# Designing a minibinder against a halobacterial DUF2237 protein

How can a small helical protein hold a surface made mostly of loops, where greasy rings lie among charged side chains and exposed backbone? That is the problem posed by this DUF2237 domain-containing protein from Halobacteria.

Target sequence: MSEDPGASDRGGRSEPDERAESNERGDRNVYGTELQPCSTDPMTGFLRDGCCRRVESDRGRHEICAVMTEEFLEFSKAQGNDLVSPNPEFDFPGLEPGDRWCLCLGRWLEAEEAGCAPPVVLEATHEAVLRDVEPDLLREYEYEYEYEYEYEPDS

Starting binder: MLTKEEVKEIAEELEKIFEIEKKKGDTEEAKERLKKLREKYGEDFDDYYDKYINPENPPGSSNLELKMEKYLKDQ

The binder has 75 residues in four helices, with a long loop between the last two. All structures and outcomes here are computed predictions, with no affinity measurements behind them. Each trial mutates the template, meaning the best binder so far.

## The long loop and the first helix

Trial 1. What does tyrosine in place of Pro59, in the long loop, do?

Result: Predicted affinity rises sharply, and this becomes the template. Proline lay against target His62, its backbone hydrogen-bonded to target Arg48. Tyrosine instead hydrogen-bonds to target Asn87 and meets target Phe90 and Phe92. A ring with a polar tip plausibly suits this mixed patch.

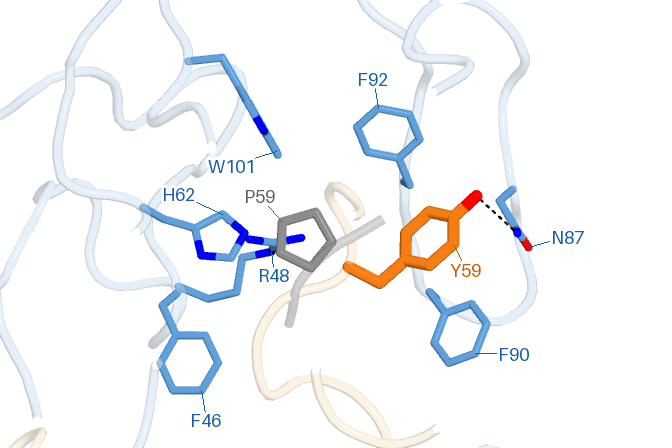
Tyrosine in place of Pro59 near target Asn87, Phe90 and Phe92, with the old side chain gray, the new orange and target residues blue. In every panel, a dashed line is a polar contact in that particular model; the text counts only contacts that most of the models share.

Trial 2. What about tryptophan in place of Phe18, in helix 1, with arginine in place of loop residue Pro58?

Result: The pair ranks far lower. Tryptophan keeps phenylalanine's contacts with target Phe46 and Leu47. Arginine abandons proline's hydrophobic partners, target Leu83 and Phe92, and hydrogen-bonds to target Gly80 and Asn81, near the like-charged Arg107. That looks costly, though neither mutation is tested alone.

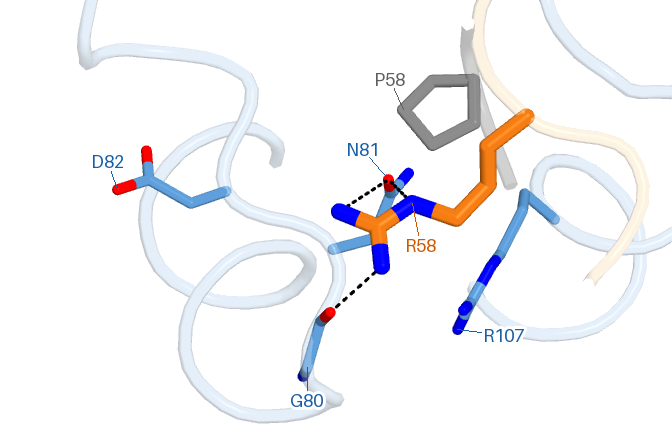
Arginine in place of Pro58 near target Gly80, Asn81 and Arg107, with the old binder overlaid on the new pose.

## Around the target's Glu56 and Arg59

Trial 3. How does asparagine in place of Asp50, in helix 3, fare with glutamine in place of loop residue Asn54?

Result: The modelled interface deteriorates. Asp50's salt bridge to target Arg59 becomes a hydrogen bond, and binder Asp46 loses its bridge too. Glutamine gains contacts with target Phe46 and Arg59, but these may not repay the lost charge pairing.

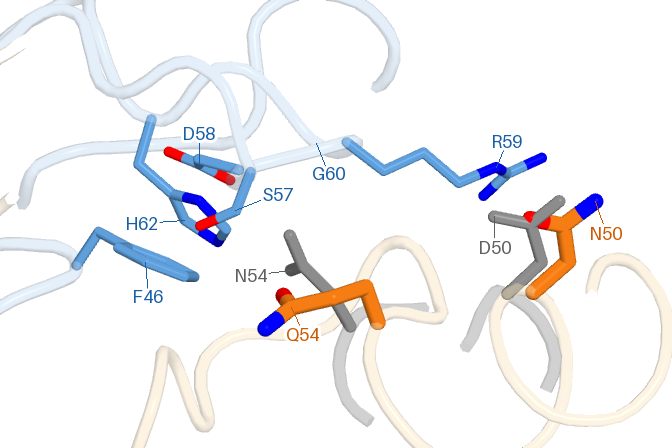
Asparagine in place of Asp50 and glutamine in place of Asn54, near target Phe46 and Arg59.

Trial 4. What follows from isoleucine in place of Arg38, in helix 2?

Result: The binder is predicted to bind more weakly. Arginine paired with target Glu56 while sitting near the like-charged target Arg59, which isoleucine only grazes. Removing the repulsion apparently does not make up for losing a long, charged side chain.

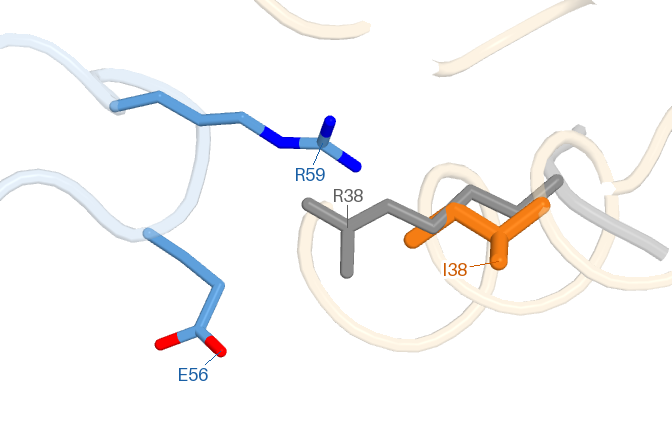
Isoleucine in place of Arg38 near target Glu56 and Arg59.

Trial 5. How does the short loop after helix 1 take prolines in place of Gly25 and Asp26?

Result: The design comes out far behind in the prediction, with no reliable placement on the target. Glycine hardly reached target Val55, but aspartate touched target Arg54 and Val55 and hydrogen-bonded to the backbone of target Glu56. Two rigid prolines may distort this turn.

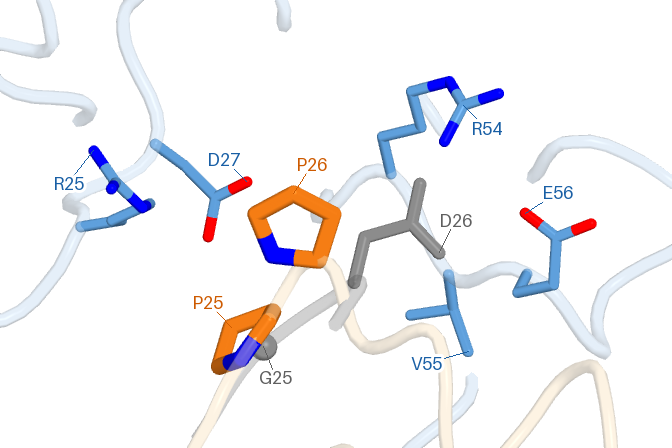
Prolines in place of Gly25 and Asp26 near target Arg54, Val55 and Glu56.

Trial 6. What happens with leucine in place of Tyr49, in helix 3?

Result: Predicted affinity falls steeply. Both side chains rest against target Arg59, but only tyrosine hydrogen-bonds to the backbone of target Ser57. Binder Phe18 and Asp26 also lose contacts, suggesting that tyrosine helps seat this whole stretch.

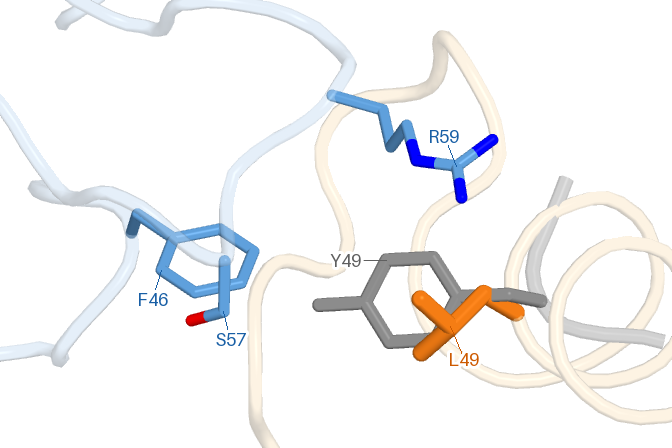
Leucine in place of Tyr49 near target Ser57 and Arg59.

## The two contact loops

Trial 7. What comes of glutamate in place of Lys22, in helix 1, with leucine in place of Tyr59?

Result: The design ranks far lower, and its position becomes uncertain. Lysine only brushed target Leu47, Arg48 and Asp49. Leucine lacks the ring and hydroxyl that tyrosine offered target Phe90, Phe92 and Asn87, a likely cost, although the charge reversal may contribute.

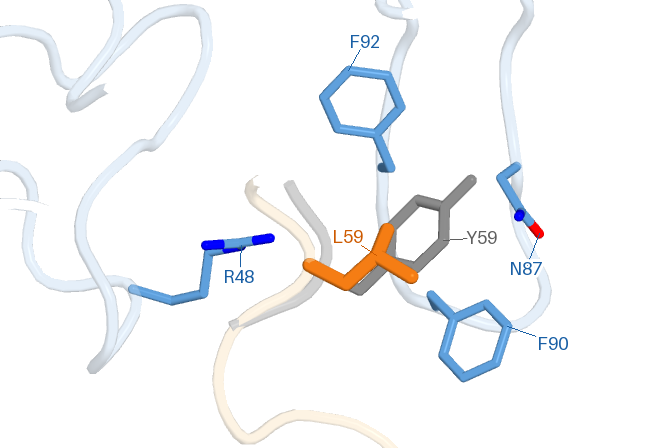
Leucine in place of Tyr59 near target Asn87, Phe90 and Phe92.

Trial 8. What does aspartate in place of Asn54, in the long loop, bring?

Result: The modelled interface improves, and the mutation joins the template. Neither residue holds a steady target contact here, and binder Arg38 loses its salt bridge, so the contacts do not explain the gain. Attraction to nearby target Arg59 is one possibility.

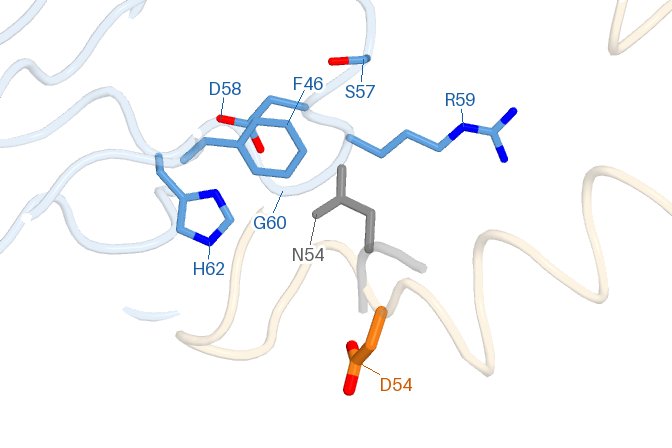
Aspartate in place of Asn54 near target Asp58, Arg59 and Gly60.

Trial 9. What about leucine in place of Asp26 and arginine in place of Pro55, one in each loop?

Result: Predicted affinity falls a long way, and no dependable pose emerges. Proline had no steady target contact but may have shaped its loop. Leucine's side chain cannot replace aspartate's hydrogen bond to the backbone of target Glu56. Either change could be responsible.

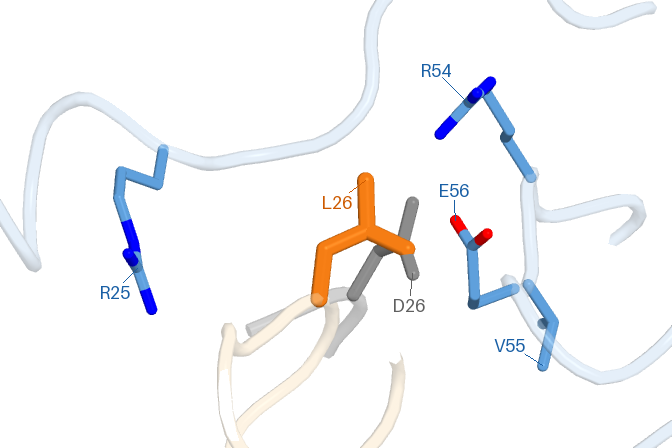
Leucine in place of Asp26 near target Arg54, Val55 and Glu56.

Trial 10. How does alanine in place of Pro58, in the long loop, compare?

Result: It comes out behind in the prediction. Proline nestled against target Leu83 and Phe92, its backbone bonded to target Arg48. Alanine merely skims target His62 and Asn81, and is probably too small and flexible for the same role.

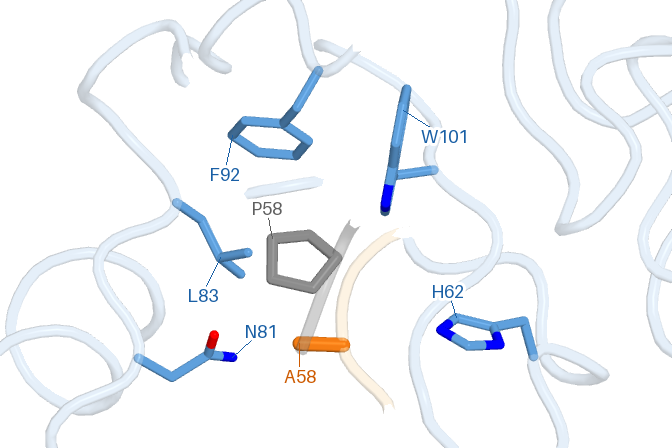
Alanine in place of Pro58 near target His62, Leu83 and Phe92.

Trial 11. What do tyrosine in place of Lys24, ending helix 1, and alanine in place of loop residue Ser61 do together?

Result: The binder is predicted to bind more tightly, and both enter the template. Lysine scarcely met the target, and tyrosine finds no steady partner. Alanine drops one of serine's hydrogen bonds to target Phe46 but keeps the backbone-to-backbone bond and the packing. A methyl group may suit that ring, but the credit cannot be assigned.

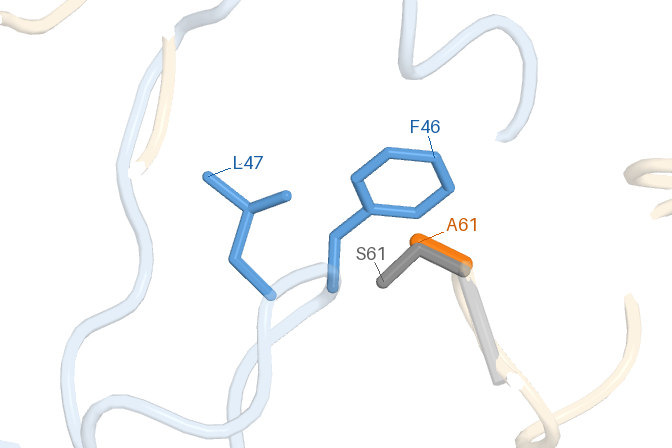
Alanine in place of Ser61 near target Phe46 and Leu47.

Trial 12. And asparagine in place of Pro58?

Result: The modelled interface deteriorates severely, leaving no trustworthy pose. In this template, proline touches target Trp101 as well as Leu83 and Phe92. A polar amide probably suits that hydrophobic pocket even less than alanine does.

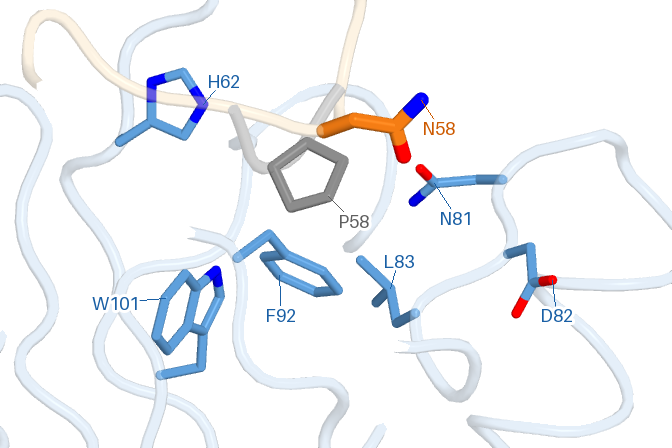
Asparagine in place of Pro58 near target Leu83, Phe92 and Trp101.

Trial 13. How does the long loop respond to aspartate in place of Asn57 and proline in place of Tyr59?

Result: The pair ranks much lower. Aspartate trades asparagine's backbone bond to target His62 for contacts with target Leu83 and Cys104. Proline returns to target His62 and Arg48, giving up tyrosine's aromatic patch. Binder Pro58 loses contacts too, suggesting a shifted loop.

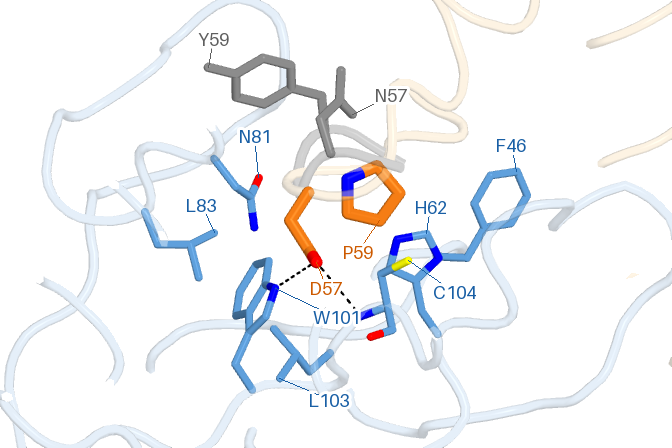
Aspartate in place of Asn57 and proline in place of Tyr59, near target His62, Leu83 and Cys104.

## The helices and the loop between them

Trial 14. What follows from arginine in place of Lys22, in helix 1, and leucine in place of Asp46, in helix 3?

Result: Predicted affinity falls markedly. Arginine hydrogen-bonds to the backbone of target Leu47, a residue lysine only brushed. Leucine forfeits aspartate's salt bridge to target Arg59 and finds no replacement. That is the likelier cause, though it is not isolated.

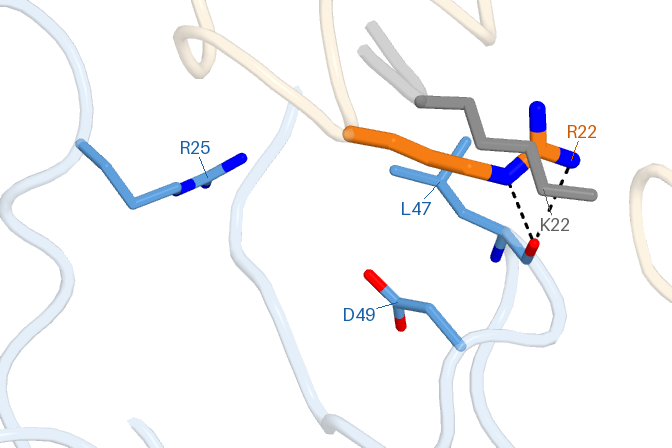
Arginine in place of Lys22 near target Leu47 and Asp49.

Trial 15. What does aspartate in place of Asn57 do alone?

Result: The binder is predicted to bind far more weakly. The backbone bond to target His62 again disappears, and aspartate moves against target Asn81, Leu103 and Cys104. Binder Glu56 gains a salt bridge to target Arg107, but binder Pro58 leaves target Trp101. The charge seems to displace the loop, and could suffice to explain trial 13.

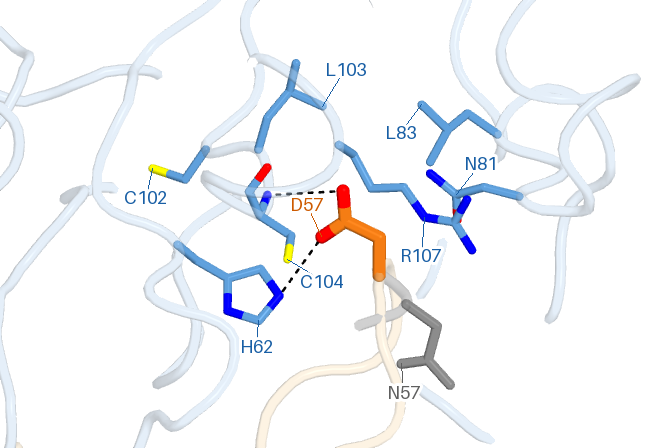
Aspartate in place of Asn57 near target His62, Leu103 and Cys104.

Trial 16. What about leucine in place of Lys8, early in helix 1?

Result: Predicted affinity is essentially unchanged, and the template stays. Neither side chain has a steady target contact, which probably explains the indifference.

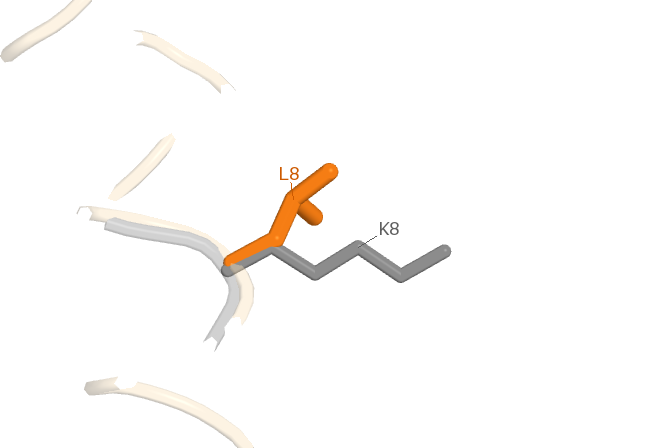
Leucine in place of Lys8, with no target residue close enough to draw.

Trial 17. How does tyrosine in place of Ala61, in the long loop, fare?

Result: It ranks lower. Tyrosine keeps alanine's backbone bond and packing with target Phe46 and adds contact with target Leu47. The contacts show no reason for the decline, though a large ring may crowd this spot.

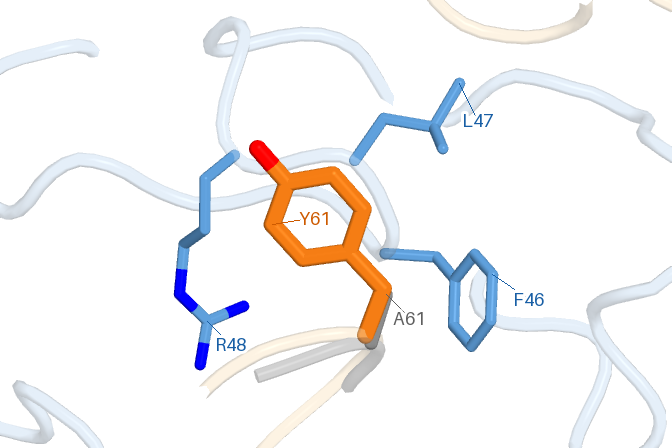
Tyrosine in place of Ala61 near target Phe46, Leu47 and Arg48.

Trial 18. What happens with glutamate in place of Asp46, in helix 3?

Result: The two come out level in the prediction, so aspartate stays. Both form a salt bridge with target Arg59, suggesting that charge matters more than length.

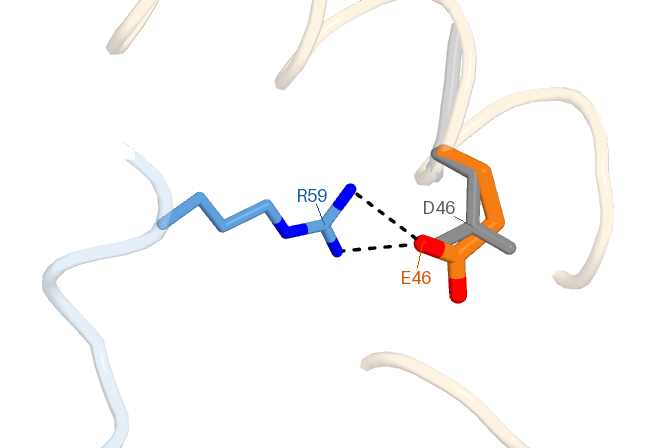
Glutamate in place of Asp46 near target Arg59, with the old binder overlaid on the new pose.

Trial 19. What does phenylalanine in place of Leu66, in helix 4, do?

Result: The modelled interface deteriorates greatly, and the binder has no convincing placement. Leucine lay against target Glu89 and Phe90, where a larger, rigid ring may not fit.

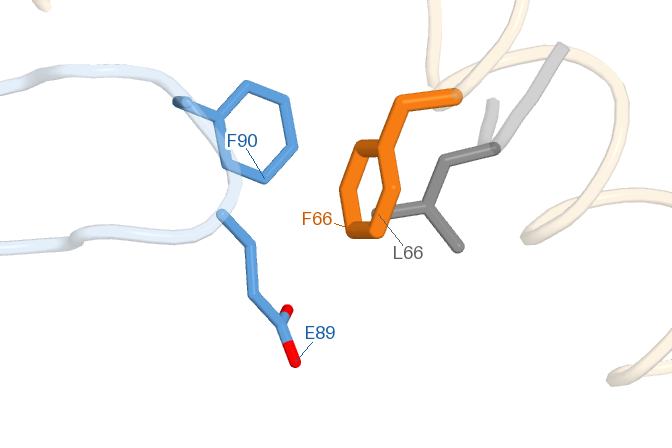
Phenylalanine in place of Leu66 near target Glu89 and Phe90.

## The whole interface

The best design is the template from trial 11, carrying Tyr24, Asp54, Tyr59 and Ala61. It ranks far higher than the start, with a confidently predicted interface.

Final binder: MLTKEEVKEIAEELEKIFEIEKKYGDTEEAKERLKKLREKYGEDFDDYYDKYIDPENPYGASNLELKMEKYLKDQ

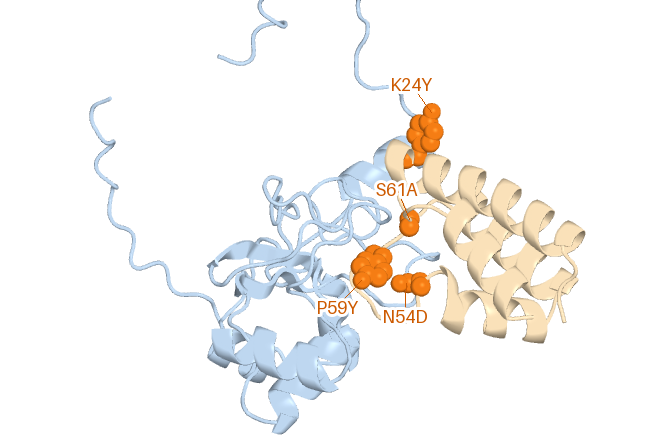
The final complex, with the target pale blue, the binder pale orange and side chains changed from the start as orange spheres.

The predictions favor a loop that fits the target's hydrophobic patch. Binder Pro58 supplies a compact nonpolar ring for target Leu83, Phe92 and Trp101, while binder Tyr59 reaches target Asn87, Phe90 and Phe92. Around them, the binder does best with neutral Asn57, a small residue at 61 beside target Phe46, and leucine at 66.

At the charged loop, the predictions favor acids at binder positions 46 and 50 for target Arg59. They also favor binder Asp54, which in the final model hydrogen-bonds to the backbone of target Arg59 and Gly60. Binder Tyr49 and Arg38 are worth keeping, and probably Asp26.

The predictions argue against polar replacements at binder position 58, an acid at 57, aromatic bulk at 61 or 66, and paired prolines in the short loop.